Biochemist: The target is the cupin type-1 domain-containing protein from Betaproteobacteria, possibly one domain of a longer chain, and the binder is a 70-residue minibinder.

Target sequence: METKLRVLSLAKKYFAVAILGFASAHAYAQATAKDFVIVKPDQVVWTDASAGVKTAFLYGDPNKPGMYVVRNIFPEGIMSSPHFHTQDRFVTVIKGTWYAGTDASWDPATTVGLPAGSMMFHPAGVVHFDGAMKGPTEIQISGMGPVSTTPVYPDAPRFGNPRKLN

Starting binder sequence: MSEESREKRRQLYLKAARDMLEQIKARGGDVEAEMDEMRERFLRTMREAGFDEEALAELVRLVERAKASA

The two are predicted to dock like this:
């Protein structure tokens, strides 16, 4: 009974999606027709994340298949804690200096400073931590979704003032 | 770290490993070489984070099953 109910429930979902698909196919064709996307600096829409980090989604959705472009502004002294991503991605430094660590220490002394104009490629599964030190730093991240972020130390904050963890 | 937090972290890592393996397959990469490289990265990361031997062995089994089904 449970298996039959799950199959019937799934069939109802796909039937509803098919009905929505007729109406959504008209809207889908319009929404998926590619066009130029232009975002000037004063058109960026910022939202708040934790620890004063700001995030903006410029293109696509990192939680869905397809290309995405995201920007973050990190306040002075704020860094991500050690983590990795499940897909490759590029980080481009837009303004300020980005400090990148390539281990699980969360120790700012181990980082390399990347001035505006720098690029860093982050392979999937490679542990890193990064952020701002003096003054705020703006970065742009691009890659292919879906992508998720996995903390090395889930009890550490996602963003915060770094402290040596290992 | 509490036992609950250790188990949660274990499940997060295994989920990430499954997702990465699926993504390697989906883009048509060199499945065996890329899975072996991913395994080495995760083993290093898990050891540095203090995972026990059972968690390390579970990752290895996950990767080997994925390679056999590719």
């Amino acid at each position: 009974m449970e298996t039959k109910l799950r199959v019937l429930s799934l069939a109802k979902k796909y039937f509803a999606v098919a009905i929505l698909g007729f109406a959504s196919a008209h809207a889908y064709a319009q929404a998926t027709a590619k066009d130029f996307v232009i975002v000037k600096p004063d058109q960026v829409v910022w939202t708040d994340a934790s620890a004063g980090v700001k995030t903006a989604f410029l293109y696509g959705d990192p939680n869905k298949p397809g290309m995405y472009v995201v920007r973050n502004i990190f306040p002075e002294g704020i860094m991500s804690s050690p983590h990795f991503h499940t897909q490759d991605r590029f980080v481009t430094v837009i303004k300020g200096t980005w400090y990148a660590g390539t281990d699980a220490s969360w120790d700012p002394a181990t980082t390399v400073g990347l001035p505006a104009g720098s690029m860093m490629f982050h392979p999937a599964g490679v542990v890193h931590f990064d952020g701002a030190m003096k003054g705020p730093t703006e970065i742009q991240i691009s890659g292919m979704g879906p992508v998720s972020t996995t903390p090395v130390y889930p009890d550490a904050p996602r963003f915060g003032n770094p402290r040596k963890l290992n | 770290m509490s036992e609950e937090s250790r188990e949660k972290r274990r499940q997060l890592y295994l989920k990430a490993a499954r997702d990465m393996l699926e993504q390697i397959k989906a883009r048509g990469g060199d499945v065996e070489a890329e899975m072996d490289e991913m395994r080495e990265r995760f083993l290093r990361t898990m050891r540095e984070a203090g995972f026990d031997e059972e968690a390390l062995a579970e990752l290895v089994r996950l990767v080997e099953r994925a390679k056999a089904s590719a």

Structural biologist: Nobody has measured binding here; the structures and the effects of every mutation are computed by a structure prediction model.

Biochemist: Then start with helix 1 of the binder. Tell me plainly whether Q23F helps or harms its binding.

Structural biologist: It helps, by a plain margin in the predictions. Q23 lies against the target's Q87 and its side chain hydrogen-bonds to the backbone of P146. F23 gives up that bond but touches T86, Q87 and P146. The likely reason is that a large nonpolar ring gains more from this surface than the single polar contact did. Q23F is carried forward into the working design.

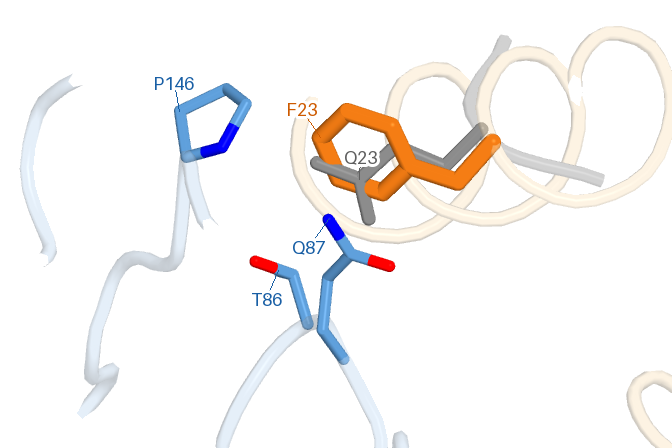
Close-up of Q23F, with the old side chain in gray, the new one in orange and the target's T86, Q87 and P146 in blue. These views use one predicted model apiece and draw its polar contacts as dashes; the discussion ignores those that don't recur across predictions.

Biochemist: What is the expected binding outcome of L12N, also on helix 1?

Structural biologist: Probably diminished binding, by a plain margin. L12 has no steady contact with the target, and N12 only grazes T150. Elsewhere, the binder's R41 loses its contact with P123. Swapping a nonpolar side chain for a polar one may not suit this spot, but such thin contacts don't really explain the drop. L12 stays.

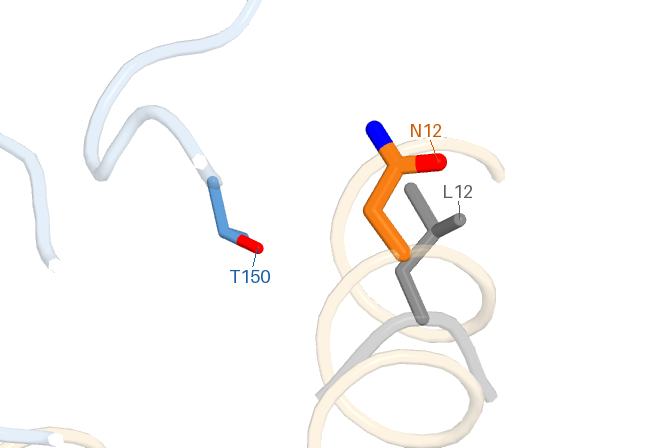
Close-up of L12N, with the target's T150.

Biochemist: Now the first residue of the binder, in the loop before helix 1. Compared with the working design, does the M1F variant have improved binding to the target?

Structural biologist: No, binding is predicted to decline, and by a lot. M1 makes only a marginal contact with P154, whereas F1 lies against Y153. K8 and L12 both pick up P154, and Y13 gains a hydrogen bond to the backbone of V152. Against that, R9 loses its bond to that same backbone, and R41 loses both P123 and its bond to the backbone of A124. The bulkier ring may buy its own contact at the expense of those polar ones. M1 is kept.

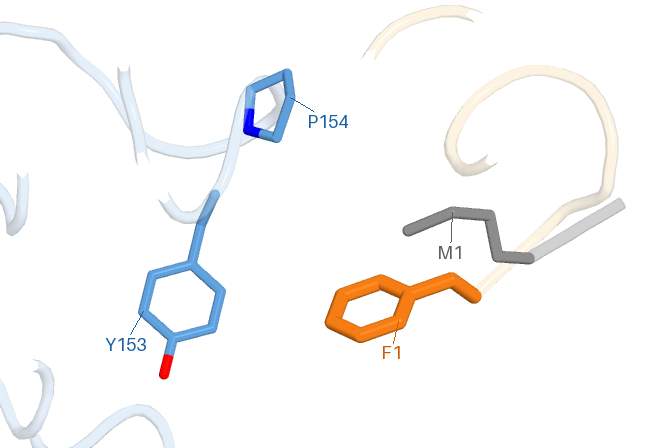
Close-up of M1F, with the target's Y153 and P154.

Biochemist: I would like to know how the M1K variant, at the same position, compares with the working design in its affinity for the target.

Structural biologist: It falls far short in predicted affinity. The model finds no reliable placement for this variant, so there are no new contacts to interpret. What K1 replaces is a nonpolar side chain at the edge of P154, and a charged one may be less at home there. The working design is unchanged.

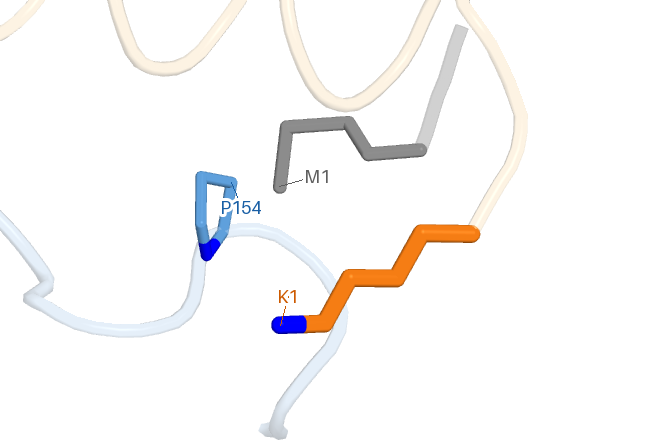
Close-up of M1K, with the target's P154.

Biochemist: Thinking about F23R, which puts a long, charged side chain where the phenylalanine now sits. Worth it?

Structural biologist: Probably not; binding is predicted to fall steeply. R23 still touches Q87 and P146 but loses T86, and the whole binder shifts. S5 gains a hydrogen bond to D155, K8 reaches P154 and L12 reaches P151, while R9 loses its bond to the V152 backbone, M20 loses A124 and T45 loses F84. A charged side chain probably fills this surface less well than an aromatic ring. F23 stays.

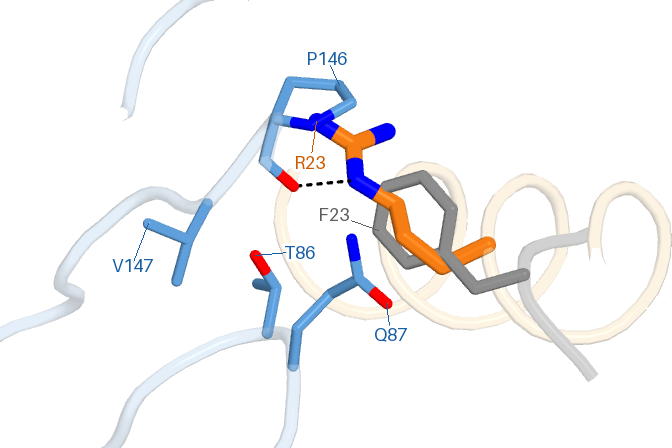
Close-up of F23R, with the target's T86, Q87, P146 and V147.

Biochemist: Next, a double variant: F23L on helix 1 with E48K on helix 2. Is that a neutral change as far as binding goes?

Structural biologist: No, it's strongly detrimental in the predictions. L23 keeps Q87 and P146 but, like R23, loses T86. E48 touches D103 and hydrogen-bonds to the backbone of A104; K48 bonds to the backbone of T102 instead and touches V127. S5 gains a bond to D155 and Y13 gains V152, while R41 loses P123. Leucine's smaller, non-aromatic side chain may cover less of the surface, but the two mutations came together, so the loss can't be assigned to either. Neither is kept.

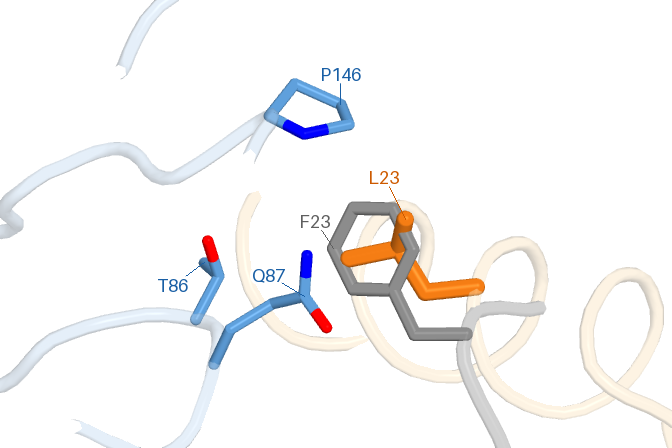
Close-up of F23L, with the target's T86, Q87 and P146.

Biochemist: Tell me plainly whether A16V, in the middle of helix 1, helps or harms binding.

Structural biologist: Neither, really; the prediction puts it level with the working design. A16 and V16 both rest against F84. Y13 loses T150 and R41 loses its bond to the A124 backbone, yet the overall result hardly moves. The extra bulk seems to be tolerated without being rewarded. With no gain, A16 remains.

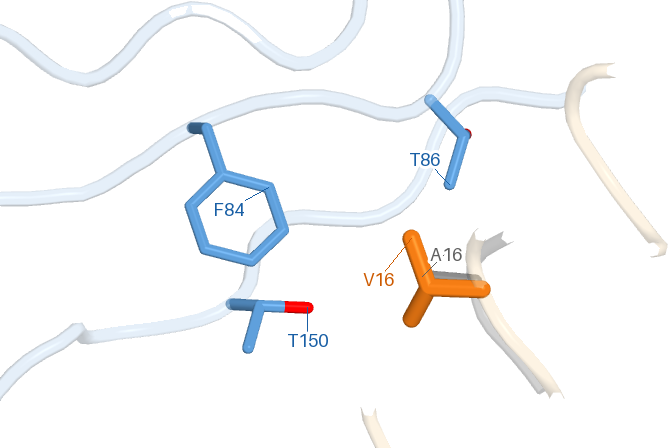
Close-up of A16V, with the target's F84, T86 and T150.

Biochemist: What is the expected binding outcome of Y13F on helix 1 together with E48Q on helix 2?

Structural biologist: Probably improved binding, by a plain margin. Y13 touches F84 and T150; F13 keeps both and adds V152. Q48 keeps what E48 had: contact with D103 and a hydrogen bond to the backbone of A104. Losing a negative charge beside D103 could ease repulsion, and losing a hydroxyl could suit the nonpolar surroundings of residue 13, but nothing separates the two contributions. Both mutations join the working design.

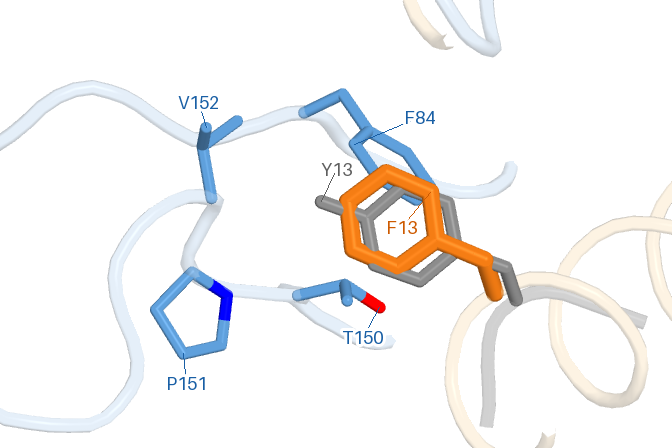
Close-up of Y13F, with the target's F84, T150, P151 and V152.

Biochemist: Compared with that updated design, does the variant with M20F on helix 1 and T45I on helix 2 have improved binding?

Structural biologist: No, binding is predicted to decline severely, and the variant has no dependable pose. In the working design, M20 touches T86, A124 and G125. T45 touches F84 and V127, and its side chain hydrogen-bonds to the backbones of G125 and V127. Isoleucine can't make those side-chain bonds, which may be part of the problem, though M20F could be to blame as well. Both are dropped.

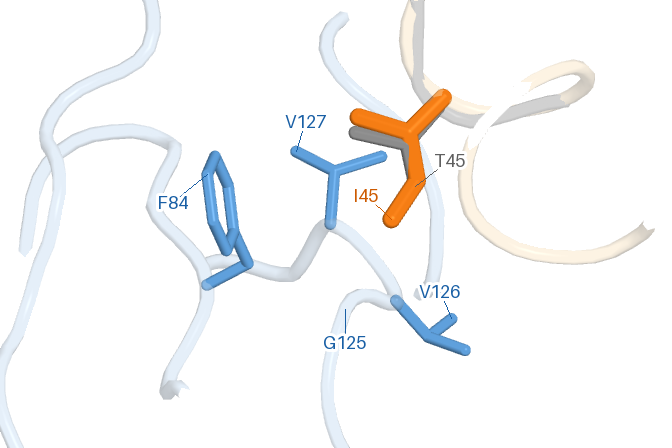
Close-up of T45I, the variant laid onto the earlier design's pose, with the target's F84, G125, V126 and V127.

Biochemist: How does the F42M variant, on helix 2, compare with the working design in its affinity for the target?

Structural biologist: It falls plainly short of it in the predictions. M42 touches the same two residues as F42, F84 and G125. S5, K8 and R9 gain contacts with D155, P154 and V152, but R27 loses its hydrogen bond to Q87, and T45 loses both F84 and its bond to the G125 backbone. Methionine lacks the aromatic ring that F42 sets against F84, which may matter. F42 stays.

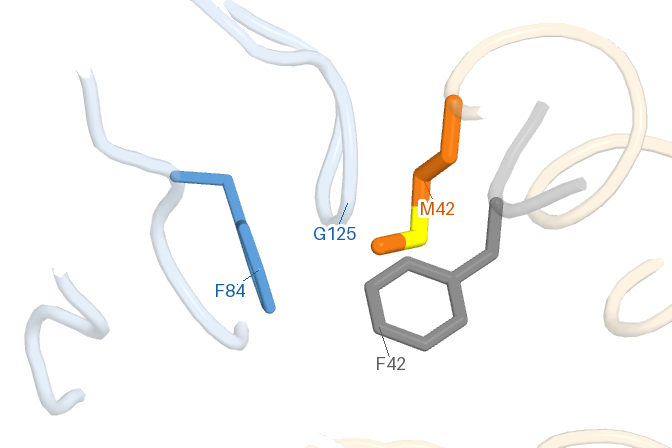
Close-up of F42M, with the target's F84 and G125.

Biochemist: Thinking about R41P with F42W, neighbors on helix 2. Worth it?

Structural biologist: Probably not; a large fall in binding is predicted. R41 touches P123 and V126 and hydrogen-bonds to the backbone of A124; P41 keeps only a faint contact with V126. W42 has just a loose hold on F84 and G125. The binder shifts, and F13 loses T150 and V152 while R9 loses its bond to the V152 backbone. Proline commonly disrupts helices, a plausible cause, but the pair can't be untangled. Neither goes forward.

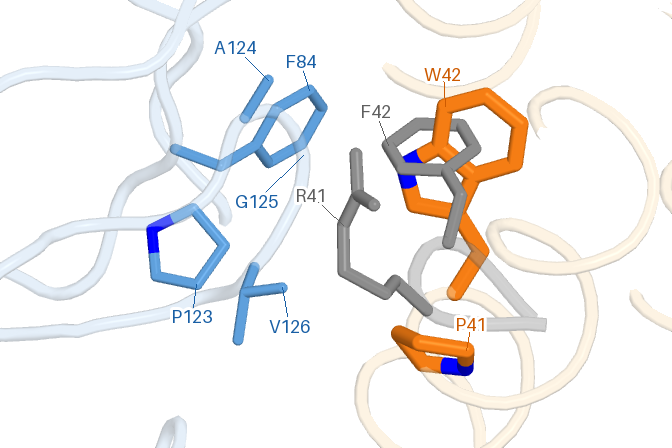
Close-up of R41P and F42W, with the target's F84, P123, A124, G125 and V126.

Biochemist: Is F23R combined with R41N a neutral change as far as binding goes?

Structural biologist: No, it's detrimental, and heavily so in the predictions. No trustworthy pose emerges, so the new contacts are unknown. At stake are F23's contacts with T86, Q87 and P146, and R41's with P123, V126 and the A124 backbone. F23R alone was also predicted to be very costly, so it may account for much of this; what R41N adds is unclear. Both are discarded.

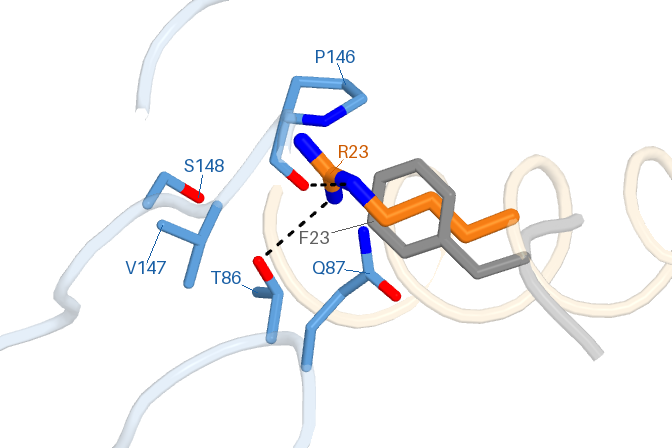
Close-up of F23R, with the target's T86, Q87, P146, V147 and S148.

Biochemist: L12N again, now that F13 and Q48 are in place. Tell me plainly whether it helps or harms binding.

Structural biologist: Neither, this time; predicted binding is about the same. Neither L12 nor N12 makes a steady contact with the target, which fits a small effect. The contacts don't explain why the same mutation looked worse in the earlier design. L12 is retained.

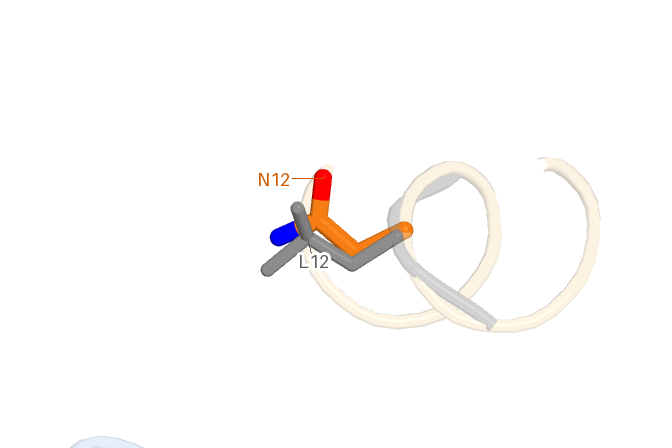
Close-up of L12N, where no target residue is near enough to be drawn.

Biochemist: What is the expected binding outcome of R9Q, near the start of helix 1?

Structural biologist: Probably improved binding, by a plain margin. Q9 does what R9 did: it touches P154 and hydrogen-bonds to the backbone of V152. Around it, M1 now touches Y153, S5 bonds to D155 and K8 meets P154, while R41 loses its bond to the A124 backbone. So the positive charge seems unnecessary here, and the gain may come through the neighbors. R9Q enters the working design.

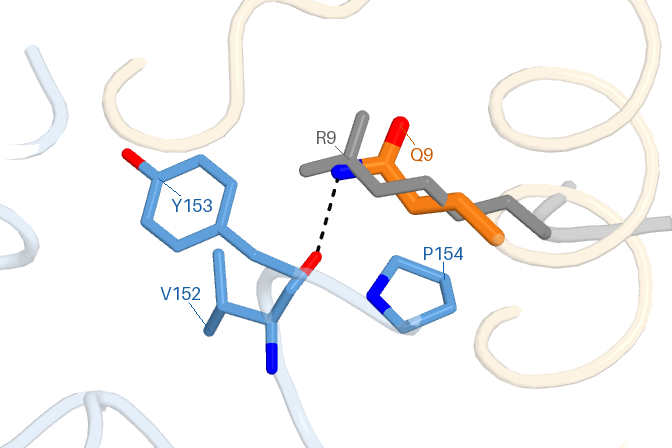
Close-up of R9Q, with the target's V152, Y153 and P154.

Biochemist: Compared with this design, does the F13S variant have improved binding?

Structural biologist: No, a large decline is predicted. F13 rests on F84, T150 and V152; S13 merely brushes F84 and T150. T45 also loses F84 and its bond to the G125 backbone, and Q48 loses D103. Serine is probably too small and polar to replace the ring. F13 stays.

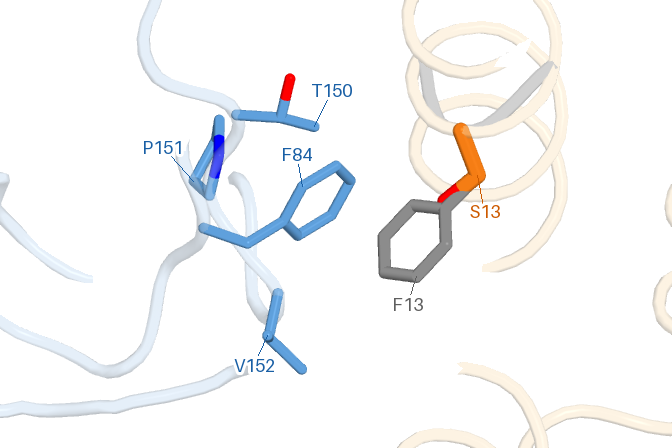
Close-up of F13S, with the target's F84, T150, P151 and V152.

Biochemist: How does the T45V variant, on helix 2, compare with the working design in affinity?

Structural biologist: It falls plainly short in the predictions. V45 keeps V127 but loses F84 and both backbone hydrogen bonds, to G125 and V127. F42 loses G125, and Q48 loses D103 and the A104 backbone. Valine is close to threonine in size but has no hydroxyl, so the missing bonds are the likeliest reason. T45 stays.

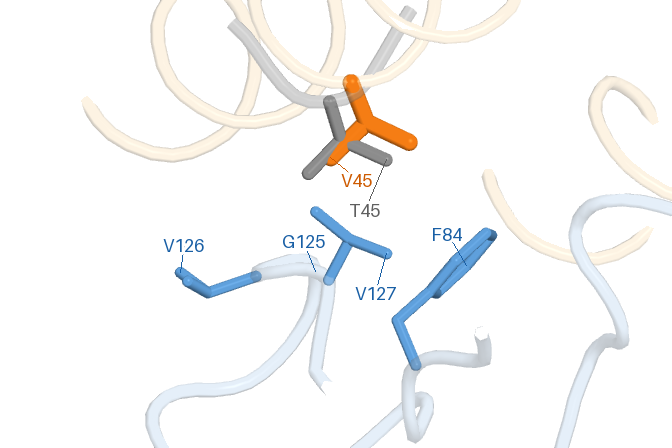
Close-up of T45V, with the target's F84, G125, V126 and V127.

Biochemist: Thinking about R27L, toward the end of helix 1. Worth it?

Structural biologist: Probably not; binding is predicted to fall sharply. R27 hydrogen-bonds to Q87, and leucine's side chain can't. No reliable pose is found for the variant, so losing that bond is a reasonable suspect but not a demonstrated cause. R27 stays.

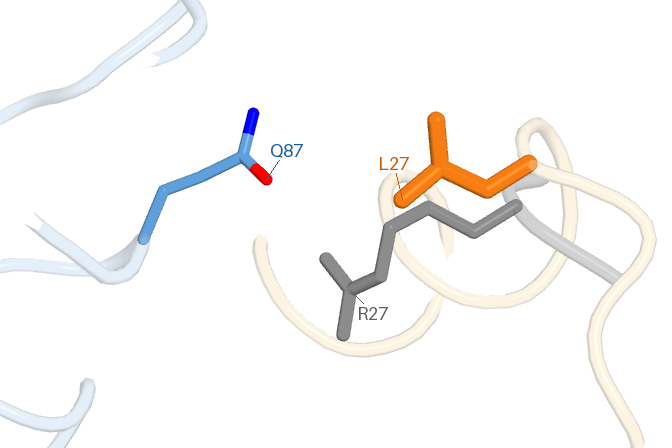
Close-up of R27L, the variant laid onto the earlier design's pose, with the target's Q87.

Biochemist: Which design is the overall best, then?

Structural biologist: The one carrying Q23F, Y13F, E48Q and R9Q, predicted to bind far better than the starting design, with a confidently modelled interface.

Final binder sequence: MSEESREKQRQLFLKAARDMLEFIKARGGDVEAEMDEMRERFLRTMRQAGFDEEALAELVRLVERAKASA

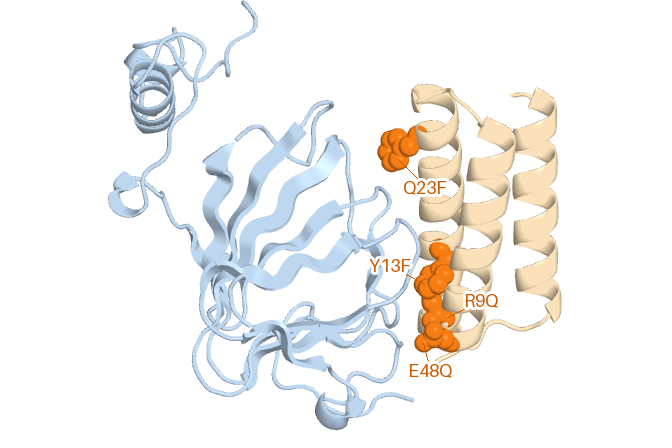
The whole final complex, with the target in pale blue, the binder in pale orange and the side chains that differ from the start as orange spheres.

Biochemist: What does this target want from a binder?

Structural biologist: The predictions favor aromatic rings at three places. F23 covers T86, Q87 and P146, and glutamine, arginine and, in a double variant, leucine all did worse there. F13 sits on F84, T150 and V152, where serine is very costly. F42 meets F84 and G125; methionine is weaker, and tryptophan was tried only beside a proline.

Around those rings, they favor specific polar side chains. T45 should keep its hydroxyl for the backbones of G125 and V127, and R27 its bond to Q87. Q9 serves the V152 backbone without a charge. Q48 holds the A104 backbone beside D103, where an uncharged side chain looks suitable, though its share of the gain was never isolated.

At the binder's first residue, keep methionine near Y153 and P154; both phenylalanine and lysine are predicted to be much worse. R41, against P123 and V126, and M20, against T86, A124 and G125, are best left alone, though their replacements were tested only in combinations. Position 16 tolerates alanine or valine against F84, and position 12 remains unsettled.

Above all, avoid putting charge in place of F23, shrinking F13 or stripping the hydroxyl from T45. A new contact alone is no guarantee: F1 gained Y153, and the predicted binding still fell.